Biochemist: The target is a bacterial ester cyclase: MSVEENIKTVKKFYRLIEENKYDEVKNLCHPDFKFYSQVDTPLNSEQFIVQEKGHMDAFPGFTMRIHEIFARDDKVACYLIFEGVQTREFLGHPASGRKVRFSLMFMITLKDGKYIEKRAHYNTADILRLILPSNSGHAAK

The starting nanobody, numbered sequentially along its chain, is: QLQLVESGGGLVQAGGSMRLSCAASRNLINYLTGWHRQAPGKQRELVAKIYEDVTYYADSVKGRFTISRDNTKNTVYLQMNSLKVEDTAVYYCAAVSVFLGKTYWGQGTQVTVSS

Predicted starting complex, target first:
């Protein structure tokens, strides 16, 4: 697939997530798809979809906008801005009513027009700082 | 797969101090960790959470309890000062995978505060 076609596929992927069309998102995943967070065992497409939907459902009406996108060979790198309001439980923390705005970086590998690998980088502490009350700044070092 | 084992509970007089420990079977670098407690006849309640430098405390323990974590020892701590009879409960360690969302629980340790 061309670089231009790969970019189009990535733009479609995030549009479908924003539209809550996870069956179509799964159809963009290669059967051998692996999602890597920073350190843990990779998720397959079913596991990724369940987690992605579960996380996004905490922020109904969220937006996920591509700010920058680059492609070379079979890889697409993109920089996204997530915005939403936490109105449901997230990572075991009750709805805070707080607005979150944070950036994410993804490296995506495509094969035959489908996602075969996605690697994500973002700072989880930045997200949690937006939704957990700060209690004094005496966190452990 | 993650196993959590609490220790350090016991009997303490009101106004006293106690430190709870929670040893994990794996590193905690991608886990939101914390302590919950359940007093007799009551619902389990969140006490404190920690992820890196981000902390949360329930209003009932603010200023008296301090959560900390040593990632090199895979251990979460709860330092409890100025203990009250109302702090009597079974204390449970919990860890939530921040990427997978799964929650793991320890078996609990009893803390009894006598007047």
């Amino acid at each position: 697939m061309s670089v231009e076609e790969n970019i189009k596929t990535v733009k479609k992927f995030y549009r479908l997530i924003e539209e809550n069309k996870y069956d179509e998102v799964k159809n963009l995943c290669h059967p051998d798809f692996k999602f890597y967070s920073q350190v843990d065992t990779p998720l397959n497409s079913e596991q990724f979809i369940v987690q992605e939907k579960g996380h996004m459902d905490a922020f109904p009406g969220f937006t996920m906008r591509i700010h920058e996108i680059f492609a070379r060979d079979d890889k697409v790198a993109c920089y996204l801005i997530f915005e939403g309001v936490q109105t449901r439980e997230f990572l075991g923390h009750p709805a805070s009513g707080r607005k979150v705005r944070f950036s994410l970086m993804f490296m995506i590998t495509l094969k035959d027009g489908k996602y075969i690998e996605k690697r994500a980088h973002y700072n989880t502490a930045d997200i949690l700082r937006l939704i957990l009350p700060s209690n004094s700044g005496h966190a452990a070092k | 797969q993650l196993q959590l084992v609490e220790s350090g509970g016991g009997l303490v007089q009101a106004g006293g101090s106690m430190r709870l420990s929670c040893a994990a079977s794996r590193n905690l670098i991608n886990y939101l960790t914390g302590w919950h407690r359940q007093a007799p006849g009551k619902q389990r309640e969140l006490v404190a959470k920690i992820y890196e430098d981000v902390t949360y405390y329930a209003d009932s323990v603010k200023g008296r309890f301090t959560i900390s974590r040593d990632n090199t020892k895979n251990t979460v701590y709860l330092q409890m000062n100025s203990l009250k009879v109302e702090d009597t409960a079974v204390y449970y360690c919990a860890a939530v995978s921040v990427f997978l969302g799964k929650t793991y629980w320890g078996q609990g340790t009893q803390v009894t505060v006598s007047s």

Structural biologist: All structures and outcomes here are computed predictions, not measurements.

Biochemist: What's the binding outcome of Y57R+V98I?

Structural biologist: No meaningful predicted shift, so the starting design remains the current lead. In CDR2, Arg57 gives up tyrosine's contact with target Asn135. In CDR3, the slightly larger Ile98 keeps target Thr124 but loses Leu91.

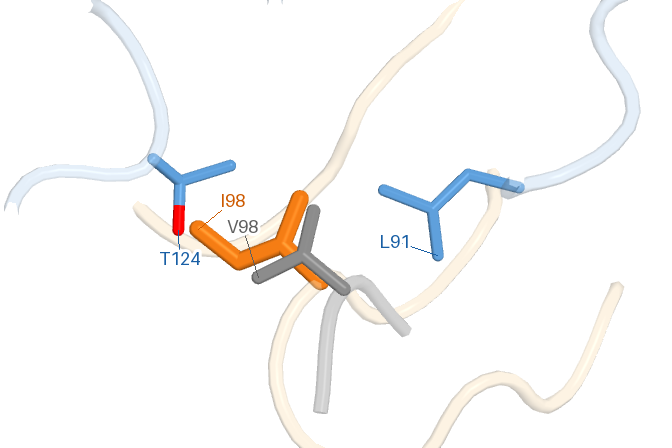
V98I beside target Leu91 and Thr124, with the old side chain gray, the new one orange and target residues blue. Each close-up shows one of several predicted models, with close polar atoms joined by dashes; the text goes by what most predictions agree on, which may be fewer bonds.

Biochemist: Does Y57Q+V98Y enhance affinity?

Structural biologist: No, predicted affinity is greatly diminished, with no reliable placement of the nanobody. Tyrosine may be too bulky for Val98's spot against target Leu91 and Thr124, though position 57 changes too.

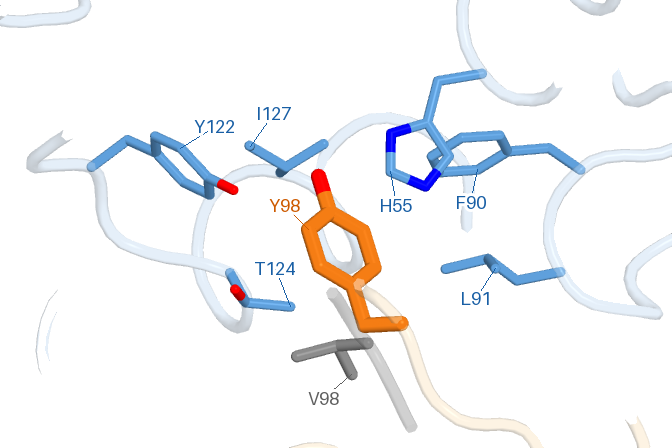
V98Y among target His55, Leu91 and Thr124.

Biochemist: Briefly, what is the expected effect of N30A+Y51V+Y56Q+S97N?

Structural biologist: It is expected to diminish binding sharply, leaving the pose uncertain. Binder Asn30 and Ser97 only graze the target, but CDR2's Tyr51 covers target Thr124, Ala125 and Leu128, while its Tyr56 meets target His93, Leu132 and Pro133. Removing both aromatic rings is the likeliest cost.

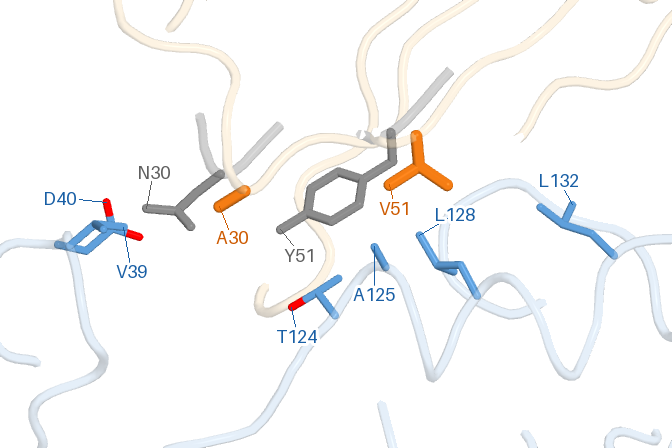
Y51V+N30A with target Val39, Thr124, Ala125 and Leu128.

Biochemist: Is N30L+F99Q+G101H+T103R bad news for binding?

Structural biologist: No, predicted binding rises, and this becomes the current lead. CDR1's Leu30 settles against target Val39. In CDR3, Gln99 rests on target Leu43, whereas phenylalanine lay on Ser37 and Gln38. Binder His101, replacing a glycine that hardly made contact, reaches target Gln51, Gly54, His55 and Leu91, hydrogen bonding to Gln51 and His55. Binder Arg103 adds a hydrogen bond to the target's Gly92 backbone. The interface seems fuller, but the pose shifts and no single substitution can take credit.

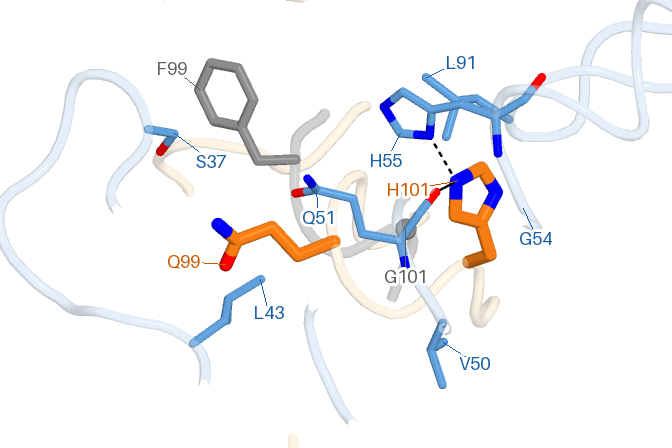
F99Q+G101H with target Leu43, Gln51, His55 and Leu91.

Biochemist: Is K49F+Y51N+Y56V+A58I favourable or unfavourable?

Structural biologist: Strongly unfavourable in the prediction, with no dependable pose. CDR2 again sheds both contacting tyrosines, along with Lys49, its hydrogen-bond partner for target His93. Smaller side chains probably cannot cover the same surface.

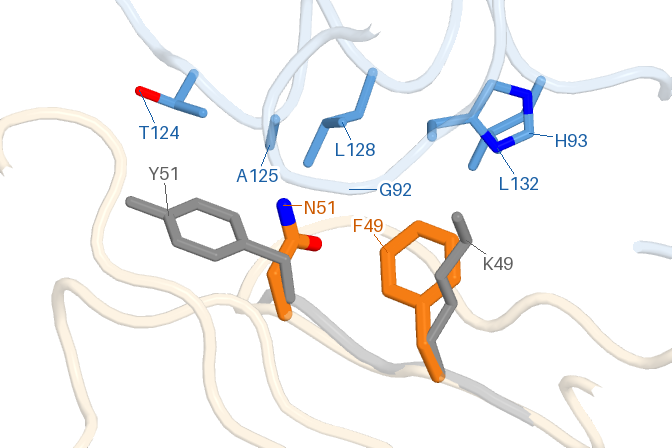
K49F+Y51N laid onto the earlier pose, near target His93 and Leu128.

Biochemist: What happens if we go with H101Q?

Structural biologist: Modelled binding is roughly unchanged, so histidine stays. Glutamine loses target Gln51 and Leu91, yet still lies against Gly54 and His55 and bonds to the His55 backbone. Binder Val98 also gains a backbone hydrogen bond to target His55, which may compensate.

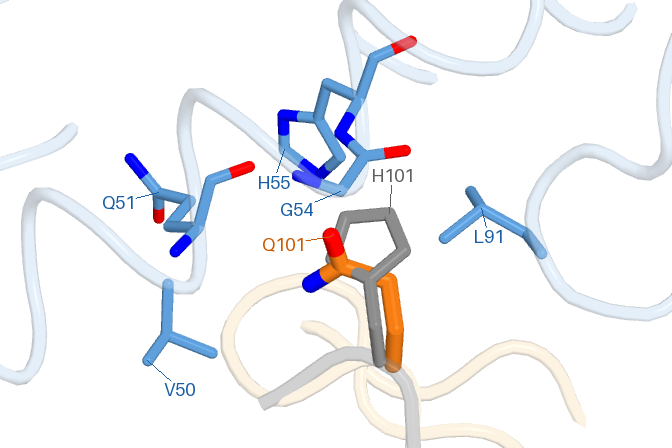
H101Q beside target Gln51, Gly54 and His55.

Biochemist: What's the outcome of V98T?

Structural biologist: A predicted reduction in binding. Threonine keeps target Leu91 but loses Thr124. It is shaped like valine, with a hydroxyl replacing a methyl, so this lone substitution suggests that the site prefers a nonpolar group.

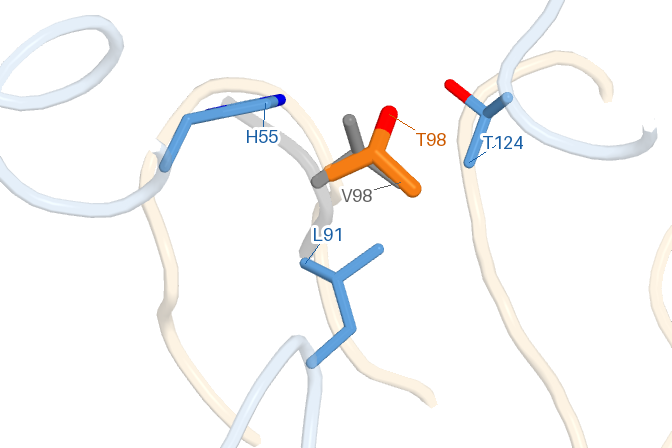
V98T with target His55, Leu91 and Thr124.

Biochemist: Does L32V+V96L+Q99K+H101S show enhanced affinity over the current lead?

Structural biologist: No, computed affinity falls steeply, and no trustworthy pose emerges. The round alters CDR1's contact with target Leu128 and CDR3's contacts with Leu91, Leu43 and His55. Shorter side chains at 32 and 101 may leave gaps, but the causes cannot be separated.

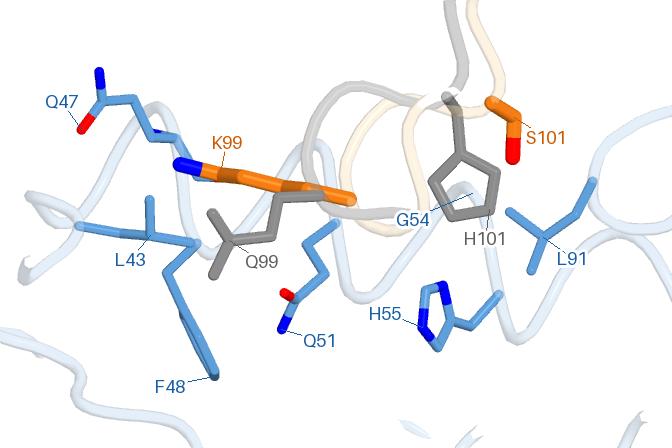
H101S+Q99K laid onto the earlier pose, near target Leu43, Gln51 and His55.

Biochemist: What effect should we expect from T55F+V98Q?

Structural biologist: It is expected to diminish binding. CDR2's Thr55 only brushes target Leu132, whereas phenylalanine reaches His138 and Ala139 and makes a backbone hydrogen bond with Gly137. Binder Gln98 keeps valine's partners and hydrogen bonds to target Thr124. These gains don't explain the decline; burying a polar amide at 98 might.

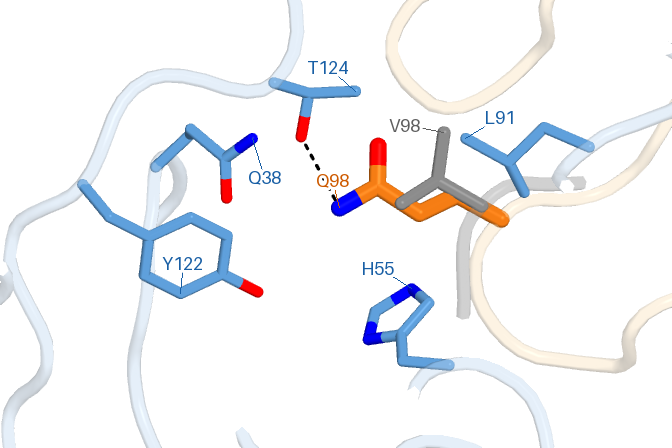
V98Q among target His55, Leu91 and Thr124.

Biochemist: Is L30N+T55I+S97H+Q99D bad news?

Structural biologist: Yes, predicted binding suffers badly. Binder Asn30 still meets target Val39, binder Ile55 reaches target Ala139, and position 97 stays peripheral. Binder Asp99 trades packing against target Leu43 for hydrogen bonds to Ser37 and Tyr122, while binder His101 loses target Gln51. Stripping water from a charged aspartate could cost more than those bonds repay.

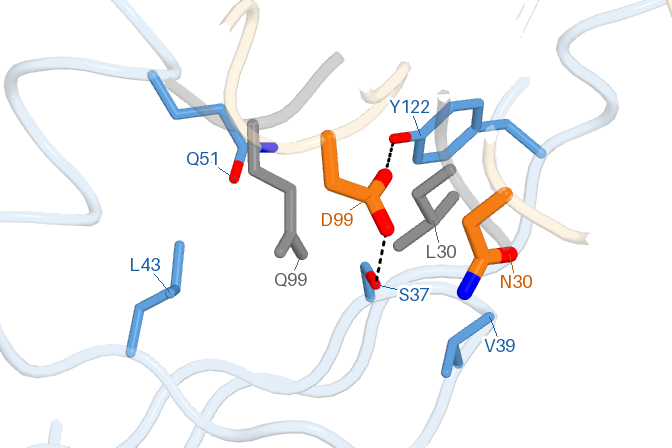
Q99D+L30N with target Ser37, Val39, Leu43 and Tyr122.

Biochemist: Would you call K49L+V96I favourable or unfavourable?

Structural biologist: Favourable, as modelled, and it becomes the current lead. In CDR2, Leu49 exchanges lysine's hydrogen bond to target His93 for packing across Gly92 and His93. CDR3's Ile96 stays on target Leu91. The pose shifts: binder Leu32 and Tyr56 gain target His93, and framework Leu46 meets target Pro94, though binder Val98 leaves target Thr124. The target's 91–94 loop appears to suit a hydrophobic partner.

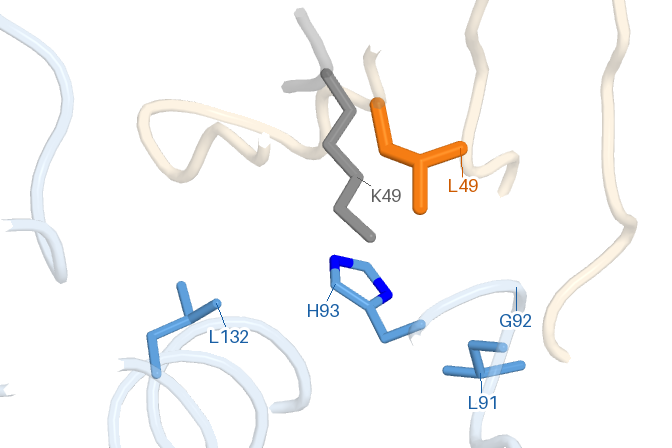
K49L beside target Leu91, Gly92 and His93.

Biochemist: What happens with L30D+L49S+Y56M+Q99Y?

Structural biologist: Predicted binding gets much weaker. Binder Asp30 scarcely reaches target Val39, binder Ser49 swaps packing for a hydrogen bond to target His93, and binder Met56 loses target Pro94. Binder Tyr99 moves off target Leu43 to lie along Ser37, Gln38 and Val39. Thinner hydrophobic cover on the 91–94 loop plausibly contributes.

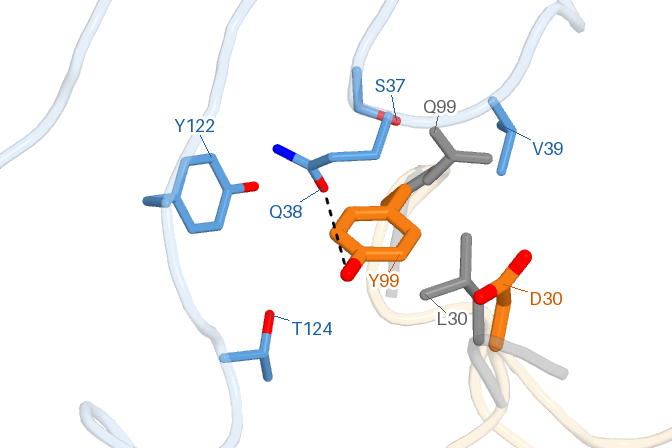
Q99Y+L30D near target Ser37, Gln38 and Val39, with the old binder laid onto the new pose.

Biochemist: What's the binding outcome of S97H?

Structural biologist: A predicted improvement, carried forward as the current lead. Neither side chain at this CDR3 position holds a steady target contact. Nearby, target Gln51 passes from binder His101 to Gln99, and His101 gains target Leu91, so the benefit may come indirectly through loop shape.

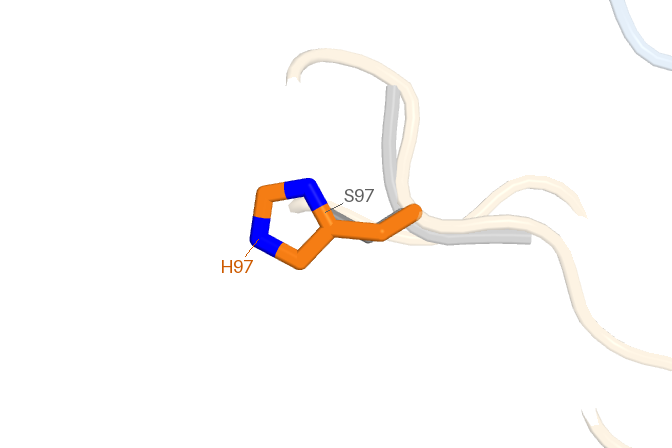
S97H, with no target residue close enough to draw.

Biochemist: Does L32V+T55I enhance affinity?

Structural biologist: No, predicted affinity is comparable, and neither is kept. The shorter Val32 in CDR1 pulls back from target Leu91 and His93, while CDR2's Ile55 gains packing against target Ala139. The effects may cancel, or both may be small.

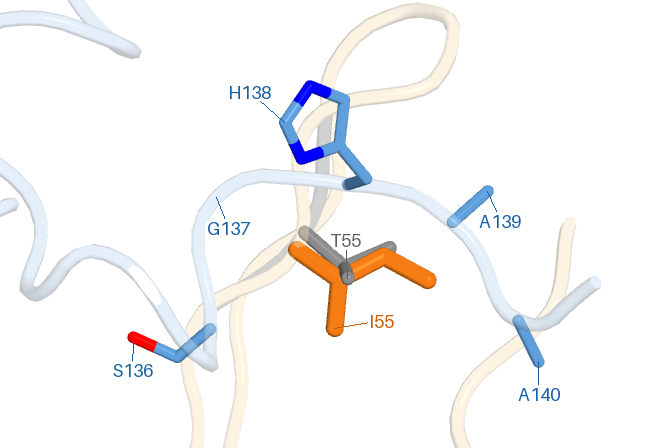
T55I beside target Gly137, His138 and Ala139.

Biochemist: What is the expected effect of T55L?

Structural biologist: Essentially none is expected, so threonine stays. It only skims target Leu132 and the stretch from Ser136 to Ala140, and leucine skims just Leu132. The extra hydrophobic surface apparently finds little to cover.

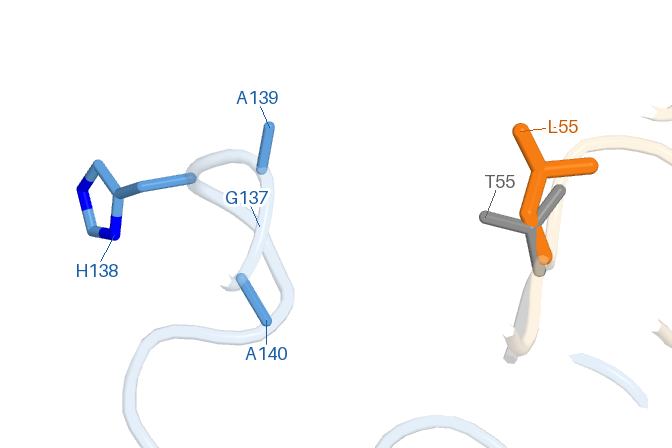
T55L near target Gly137 through Ala140.

Biochemist: Is R103K bad news for binding?

Structural biologist: No, the prediction is neutral, and arginine stays. By now this CDR3 residue forms a salt bridge with target Glu89, and lysine preserves it, suggesting that either positive group serves.

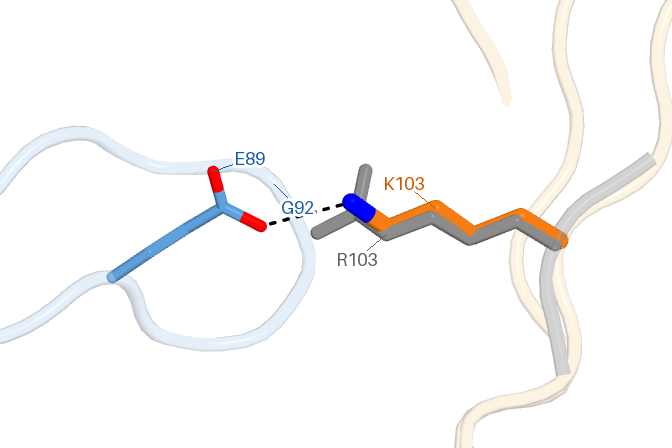
R103K with target Glu89 and Gly92.

Biochemist: Is D53K+Y56H favourable or unfavourable?

Structural biologist: Unfavourable, by prediction. Reversing the charge of CDR2's Asp53 removes its salt bridge to target Arg129 and its backbone bond with Ala139. Binder His56 keeps target His93 and Leu132 but misses Pro94. Either substitution could be responsible.

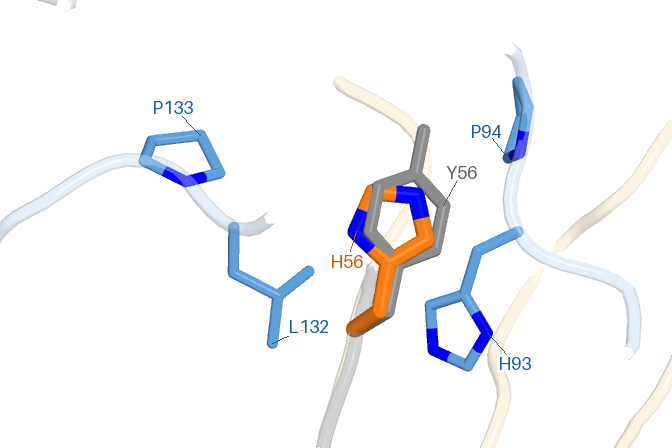
Y56H among target His93, Pro94 and Leu132.

Biochemist: What happens if we go with L49K+E52Q+T55I+I96V?

Structural biologist: Computed binding gets far weaker. Binder Lys49 returns to hydrogen bonding with target His93, and binder Val96 keeps target Leu91. However, binder Leu46 and Tyr56 lose target Pro94, and binder Leu32 loses target His93. New contacts from CDR2's Gln52 and Ile55, including hydrogen bonds to target Asn123 and Gly137 respectively, seemingly cannot replace that loop packing.

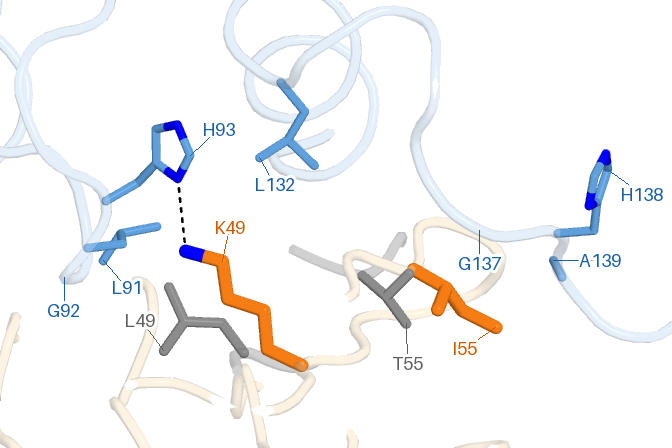
T55I+L49K with target Gly92, His93, Gly137 and Ala139.

Biochemist: Which design comes out best overall?

Structural biologist: The one carrying N30L+K49L+V96I+S97H+F99Q+G101H+T103R, which has a confidently modelled interface and is predicted to bind far better than the start: QLQLVESGGGLVQAGGSMRLSCAASRNLILYLTGWHRQAPGKQRELVALIYEDVTYYADSVKGRFTISRDNTKNTVYLQMNSLKVEDTAVYYCAAIHVQLHKRYWGQGTQVTVSS

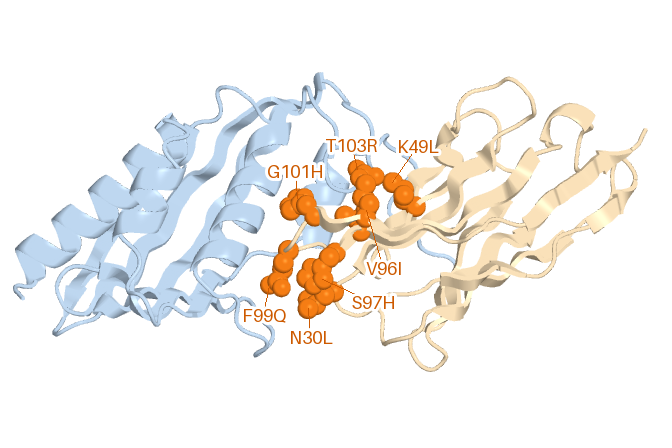
The whole final complex, with the target pale blue, the binder pale orange and side chains that differ from the start as orange spheres.

Biochemist: So what does this target want from a binder?

Structural biologist: The predictions favour hydrophobic cover over the target's Leu91–Pro94 loop, supplied by binder Leu32, Leu46, Leu49, Tyr56, Ile96 and Val98. Binder Tyr51 lays an aromatic ring on the target helix around Ala125, and binder Leu30 covers target Val39.

Around that core, they favour matched charges: an acid at binder position 53 for target Arg129, and arginine or lysine at 103 for target Glu89. Uncharged hydrogen bonders suit two CDR3 sites, with glutamine at 99 facing target Ser37, and histidine or glutamine at 101 facing target His55. Histidine at 97 seems to help indirectly.

They argue against polar or aromatic residues at 98, polar ones at 49, charge at 99, and replacing binder Tyr51 and Tyr56, though most of that evidence comes from combined substitutions. Enlarging position 55 shows no predicted benefit, and extra hydrogen bonds look like a poor trade for hydrophobic packing.